# Shaping a minibinder against Immunity protein 53

Target, Immunity protein 53: MDQALYSEVTLKYLIQNHIEFSENVDFKEDKSFECSVKSMSGNRFLWISTYDLEITIGFENSEKECDWHFHIGSSGGNNQHEELKELTKELNKILSNEQVFILENDKYIPFDKNERSAVKENKKLFVWGEI

Starting binder, 68 residues: SREELKQVRRSADFFAYRKGLKFEIYEEDDELKARFFDDDGDVRYEMVPTPRGYEVKKNGVVAHYIPN

In silico complex, binder last:
């Protein structure tokens, strides 16, 4: 698999669906890229990476300290187009304020609001537009 | 297991890449874990499995989450 081609196809698809990521794209020596969009308050960036022929997303602050990251697709050998569909779905959940986060130890952690036993009501819940 | 090793390696490799660190996978108490060290050999972070994914700790305090 060619890293440069993987990154090019990923970036083209990403920008077609989420133009806001076109403003801050950084290609690395290995031909992977990183890009990001800033939260409303500027406290976090939603970033995307193509390192090592994988699509990874996560949050980080301005000091490059990450809250979390998540690997798109569950296995190698996946069709890249299926990975790109999953990426768009996850980005839409975050950017449309459907994905909920719990603030714990100054880290925003993705939370599935449908899990009944996962979190006690004492935790503060956030969506992207509130971060 | 072979799948467990793949998951630990993938997550550790990405974290090490982002931090500019080296990593080593090891087994302790029947769990696969990773430790991350700088060029001087000083351990800066450790990654441990949890029911919900992986936690990366700095000096015993969770500093990064890798959910399932």
């Amino acid at each position: 698999m060619d890293q440069a081609l993987y990154s090019e196809v990923t970036l083209k698809y990403l920008i077609q669906n989420h133009i806001e990521f076109s403003e801050n794209v950084d290609f690395k020596e290995d031909k992977s890229f990183e890009c990001s969009v800033k939260s409303m308050s500027g406290n976090r960036f939603l970033w995307i990476s193509t390192y090592d022929l994988e699509i990874t997303i996560g949050f980080e602050n301005s000091e490059k300290e990450c809250d979390w990251h998540f690997h798109i697709g569950s296995s190698g050998g996946n069709n890249q187009h299926e990975e790109l569909k999953e990426l768009t779905k996850e980005l839409n959940k975050i950017l449309s304020n459907e994905q909920v986060f719990i603030l714990e130890n100054d880290k925003y952690i993705p939370f599935d609001k449908n899990e009944r036993s996962a979190v006690k009501e004492n935790k503060k819940l956030f969506v992207w537009g509130e971060i | 297991s072979r799948e467990e090793l793949k998951q630990v390696r993938r997550s550790a490799d990405f974290f090490a890449y982002r931090k500019g660190l080296k990593f080593e996978i090891y087994e302790e108490d029947d769990e696969l874990k990773a430790r991350f060290f700088d060029d001087d050999g000083d351990v800066r972070y450790e990654m441990v499995p949890t029911p919900r994914g992986y936690e990366v700790k700095k000096n015993g305090v969770v500093a990064h989450y890798i959910p399932n």

The site lies mostly on the target's strands and adjoining loops. The binder's first helix sets F14 against target W47, S49, Y51, T56, H69 and H71, with binder R10 and R18 reaching acidic residues nearby. The binder's fifth strand pairs with the target backbone at D67 and H69.

All structures and binding outcomes here are computed predictions, and none comes from an experiment. Each variant is compared with the parent sequence, the best design up to that point.

## The first helix and the pairing strand

Is this binder improved by K19L?

Prediction: It appears not; binding worsens sharply. Binder K19, on the first helix, only grazes target K64 and E65, yet with leucine the binder cannot be placed reliably. A hydrophobic group may suit this charged patch poorly, though such light contact hardly explains so large an effect.

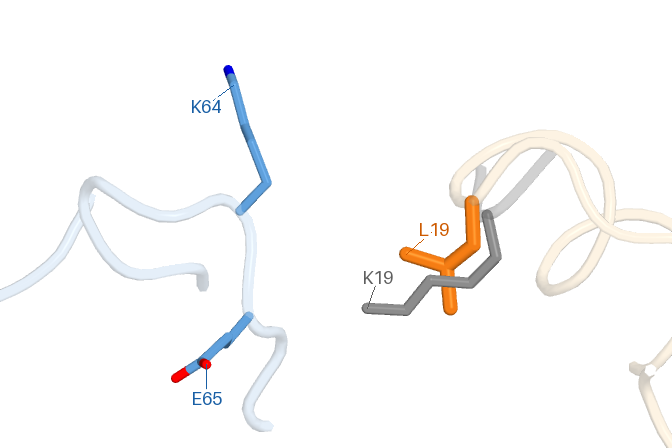
K19L beside target K64 and E65, with the old side chain gray, the new one orange and target residues blue. Throughout, dashed lines are the polar contacts of just the one model drawn; the text goes by what most predictions agree on, which may be fewer bonds.

What's the verdict on F14Y+A63I?

Prediction: Unfavourable, with weaker binding. In the parent sequence, F14 nestles into the largely aromatic patch around target W47 and Y51, while the backbone of A63, on the fifth strand, hydrogen-bonds to target K107. The variant has no dependable bound arrangement. The added hydroxyl or the bulkier isoleucine could be responsible, and the pair is dropped.

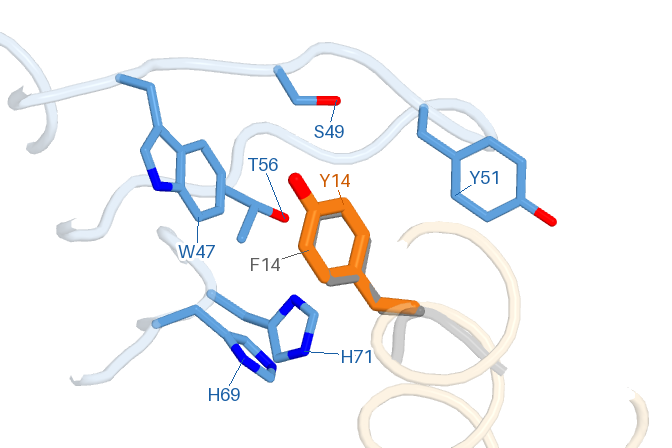
F14Y among target W47, S49, Y51, T56, H69 and H71.

Is the interaction with the target likely to be reinforced by H64E+P67R?

Prediction: Yes, likely reinforced. On the fifth strand, glutamate keeps the histidine's hydrogen bond to target H69 and its contact with C66, but packs less against W68 and H69. Binder P67 only brushes the target, whereas R67 forms backbone hydrogen bonds with H69 and H71 and rests on F70. Proline has no backbone NH to donate, so replacing it plausibly extends the strand pairing.

Elsewhere, binder D13 gains a hydrogen bond to target Y51, binder Y65 meets target W68, and binder R10 leaves target H71. This variant cannot apportion the credit, and both edits enter the parent sequence.

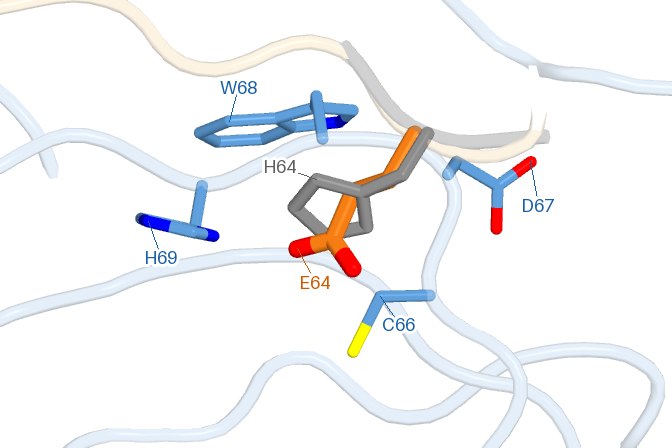
H64E beside target C66, D67, W68 and H69.

How is K6R expected to bind relative to the parent sequence?

Prediction: Likely comparable. Neither lysine nor arginine at this early helix position holds a lasting contact with the target, and the charge is unchanged. K6 stays.

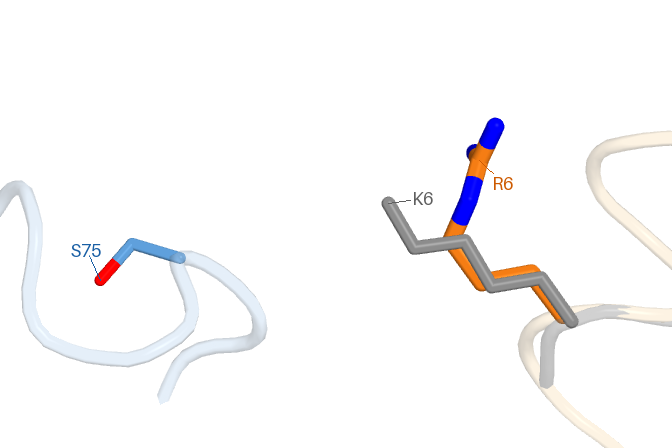
K6R with target S75.

Does Y65T improve this binder?

Prediction: It appears so. Binder Y65, on the pairing strand, lies against target W68, K107 and I109. Threonine gives up that packing but keeps the backbone hydrogen bonds to target D67 and H69. Its branched side chain favors strand conformations, which may matter more here than the ring's contacts. Y65T is carried forward.

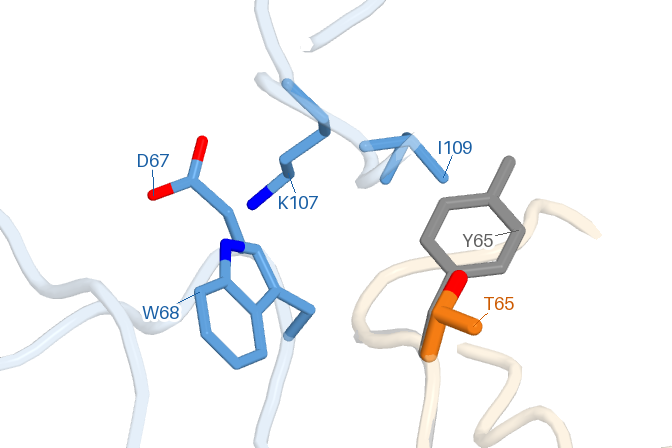
Y65T near target D67, W68, K107 and I109.

## Charged and polar contacts

What's the verdict on R10A+R18L?

Prediction: Very unfavourable, with much weaker binding. In the parent helix, R10 rests on target E54, while R18 forms salt bridges with target E34 and E60 and lies against W47. Without them, no convincing complex emerges. Removing positive charge opposite these acids is a likely cause, though the two edits cannot be separated.

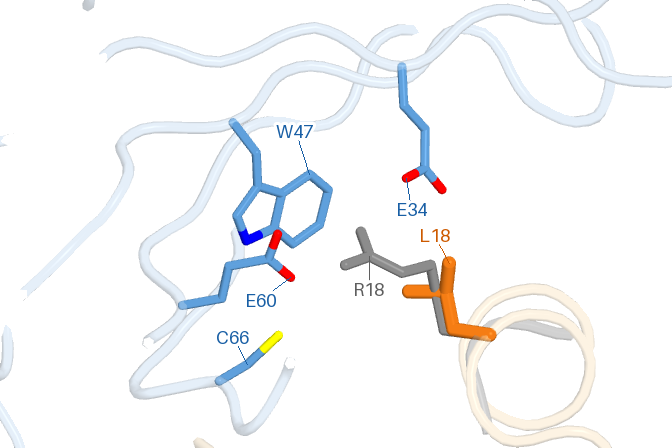
R18L, with the variant laid onto the earlier design's pose, near target E34, W47, E60 and C66.

Is E64R likely to reinforce the interaction?

Prediction: No, likely undermined. Like glutamate, arginine at this strand position touches target C66 and W68 and hydrogen-bonds to H69, and it adds packing on H69. The contacts do not explain the decline, but the reversed charge may. E64 stays.

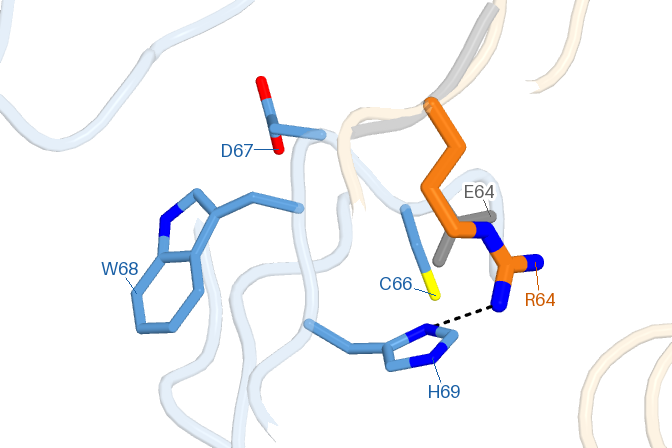
E64R beside target C66, D67, W68 and H69.

What binding is expected from N68R relative to the parent sequence?

Prediction: Likely improved. Binder N68, just past the pairing strand, only skims target F70 and H71. Arginine packs against H71 and reaches target E54 for a salt bridge. Binder R10 also gains a salt bridge and a hydrogen bond to the backbone of target D52. A long, positive side chain seems well matched to this acidic loop, and N68R joins the parent sequence.

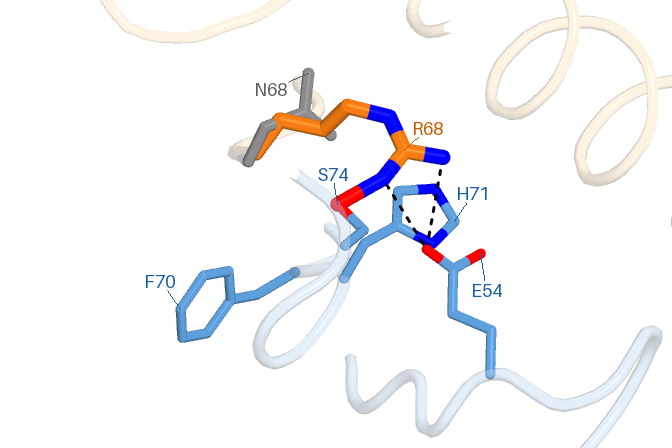
N68R near target E54, F70, H71 and S74.

Is this binder improved by R52N?

Prediction: It appears not; binding barely changes. Binder R52, in a loop, forms a salt bridge with target D112, while asparagine finds no regular partner. Binder D13 gains packing on target Y51. The bridge may be worth little, as is common for exposed charge pairs. R52 stays.

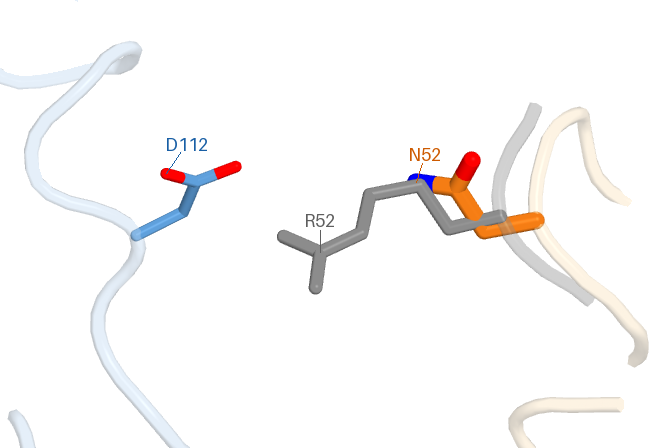
R52N with target D112.

## The strand beside target C66 and H69

What's the verdict on E64Y?

Prediction: Strongly unfavourable, with far weaker binding. Tyrosine retains glutamate's contact with target C66 and hydrogen bond to H69, and spreads over D67, W68 and H69. Meanwhile, binder R10 loses its hydrogen bond to the backbone of target D52. The extra packing apparently cannot make up for losing the acidic group.

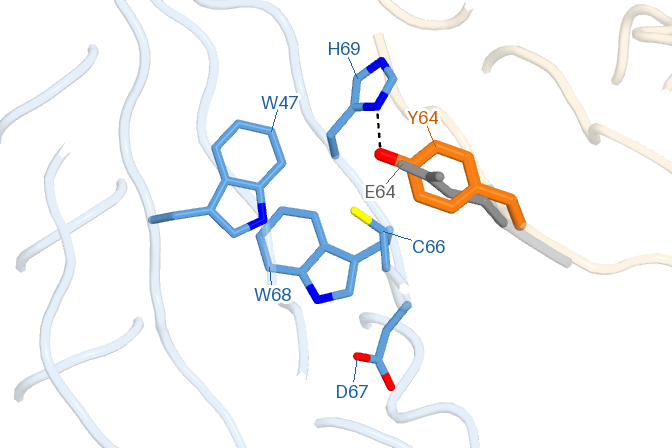
E64Y among target W47, C66, D67, W68 and H69.

Is the interaction likely to be reinforced by E64G?

Prediction: No, likely undermined severely. Glycine loses the hydrogen bond to target H69 and only grazes C66, D67 and K107. Binder R10 lets go of target D52 and E54, and binder R18 comes near the similarly charged target K64. Glycine removes the carboxylate and may also loosen the strand.

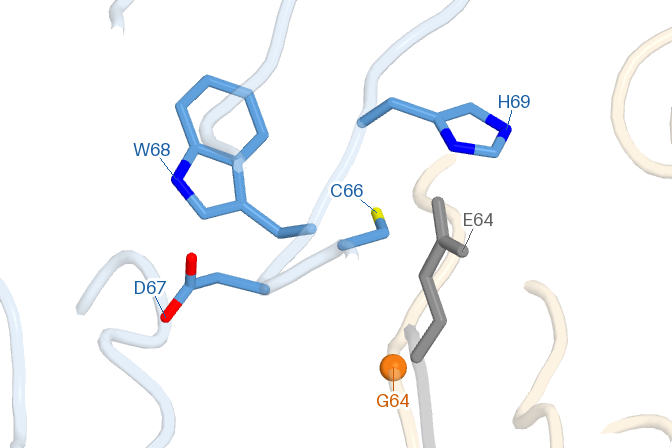
E64G beside target C66, D67, W68 and H69.

How is E64H expected to compare with the parent sequence?

Prediction: Likely much impaired. The restored histidine hydrogen-bonds to target H69 and packs against C66, W68 and H69. However, binder R10 loses its bonds to target D52, binder R67 loses its backbone bond to target H71, and binder R18 again approaches target K64. This reversal supports a contribution from H64E in its own right. Arginine, tyrosine and histidine all keep the H69 bond yet fare worse, suggesting that glutamate's negative charge matters.

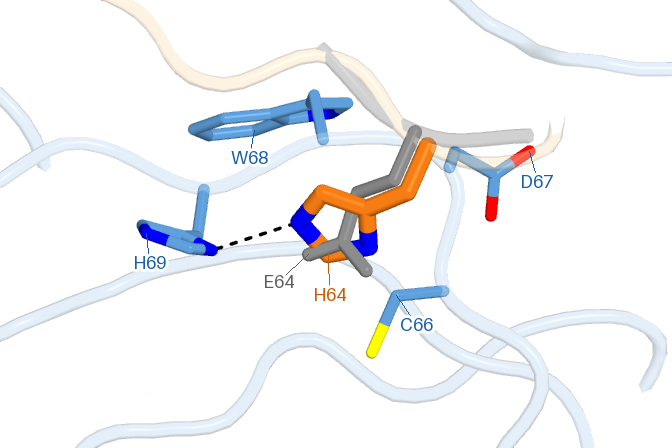
E64H beside target C66, D67, W68 and H69.

## The aromatic patch and its acidic borders

Does F14M improve this binder?

Prediction: It appears not; binding worsens greatly. F14 fits among target W47, S49, Y51, T56, H69 and H71, but with methionine the binder's placement becomes uncertain. Methionine is hydrophobic too, so the patch probably needs the shape of phenylalanine's flat, rigid ring.

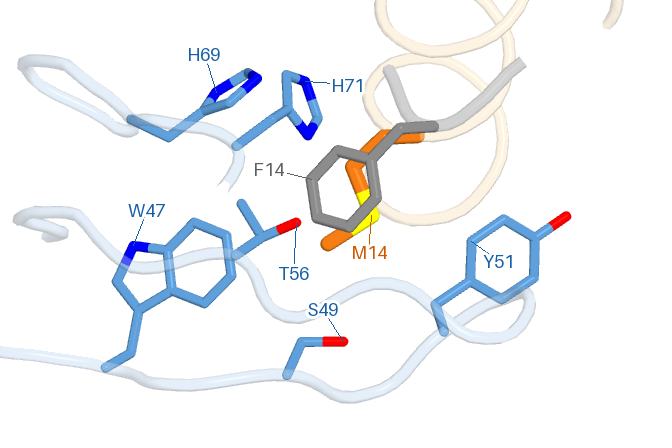
F14M among target W47, S49, Y51, T56, H69 and H71.

What's the verdict on R67M+R68F?

Prediction: Very unfavourable, with much weaker binding. On the strand, methionine keeps the backbone bonds to target H69 and H71 but trades packing on F70 for W68 and P110. At the binder's tip, phenylalanine touches target H71 and S74 but cannot form arginine's salt bridge with E54. Binder R10 also loses its bonds to target D52. Lost charge pairing is a plausible cause, though neither edit is tested alone.

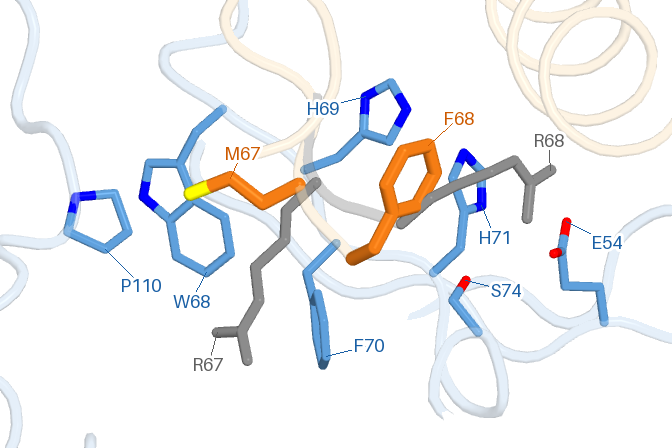
R67M+R68F near target E54, W68, H69, F70, H71, S74 and P110.

Is E3V+R18L likely to reinforce the interaction?

Prediction: No, likely undermined severely. Binder E3, near the start of the helix, has no persistent target contact, whereas R18 bridges to target E34 and E60 and lies on W47. The variant yields no trustworthy complex. Both variants containing R18L fare this way, which points to the lost salt bridges without isolating their role.

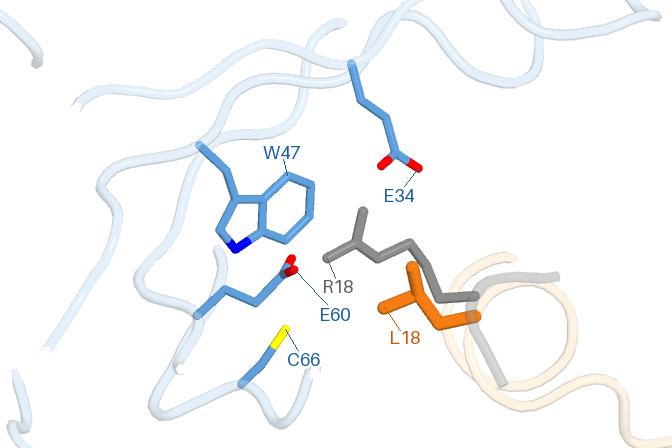
R18L near target E34, W47, E60 and C66.

What binding is expected from F14P relative to the parent sequence?

Prediction: Likely far weaker. Proline removes the ring that fills the patch between target W47, Y51 and H71, and no reliable binding position is found. It may also kink the helix, although methionine's poor result suggests that losing the ring is damaging enough.

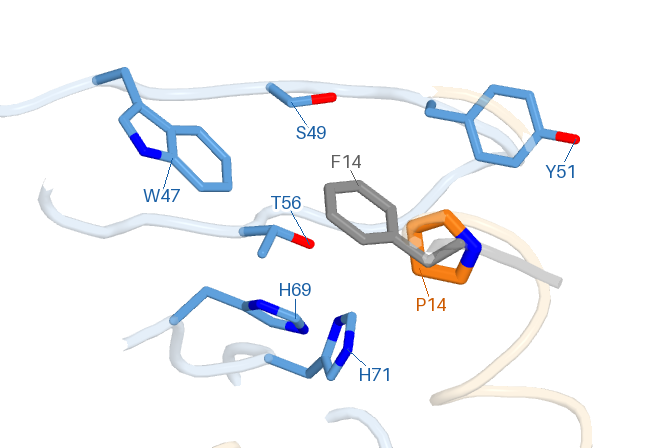
F14P, with the variant laid onto the earlier design's pose, among target W47, S49, Y51, T56, H69 and H71.

## What the predictions favor

The best design carries H64E+Y65T+P67R+N68R. It is predicted to bind far better than the starting binder, with a confidently modelled interface.

Final binder: SREELKQVRRSADFFAYRKGLKFEIYEEDDELKARFFDDDGDVRYEMVPTPRGYEVKKNGVVAETIRR

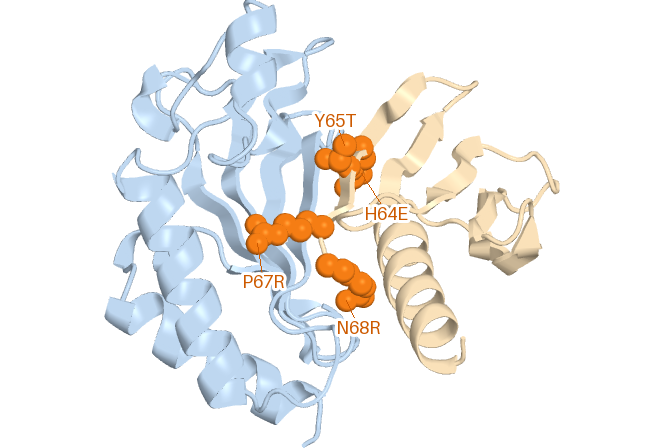
The whole final complex, with the target pale blue, the binder pale orange and side chains that differ from the start as orange spheres.

On the binder's helix, the predictions favor phenylalanine at 14 for the aromatic patch. They also favor keeping R18 opposite target E34 and E60, and R10 opposite target D52 and E54, although these arginines are replaced only in paired edits. Binder K19, which hydrogen-bonds to the backbone of target K64 in the final model, is preferred to leucine.

On the pairing strand, they favor glutamate at 64, compact threonine at 65, and a residue at 67, here arginine, whose backbone can bond with target H69 and H71. Arginine at 68 adds a charge partner for target E54. Binder positions 6 and 52 tolerate the substitutions tried.

The predictions argue against replacing F14 or E64, trading the interface's positive side chains for hydrophobic ones, and adding bulk simply to make more contact.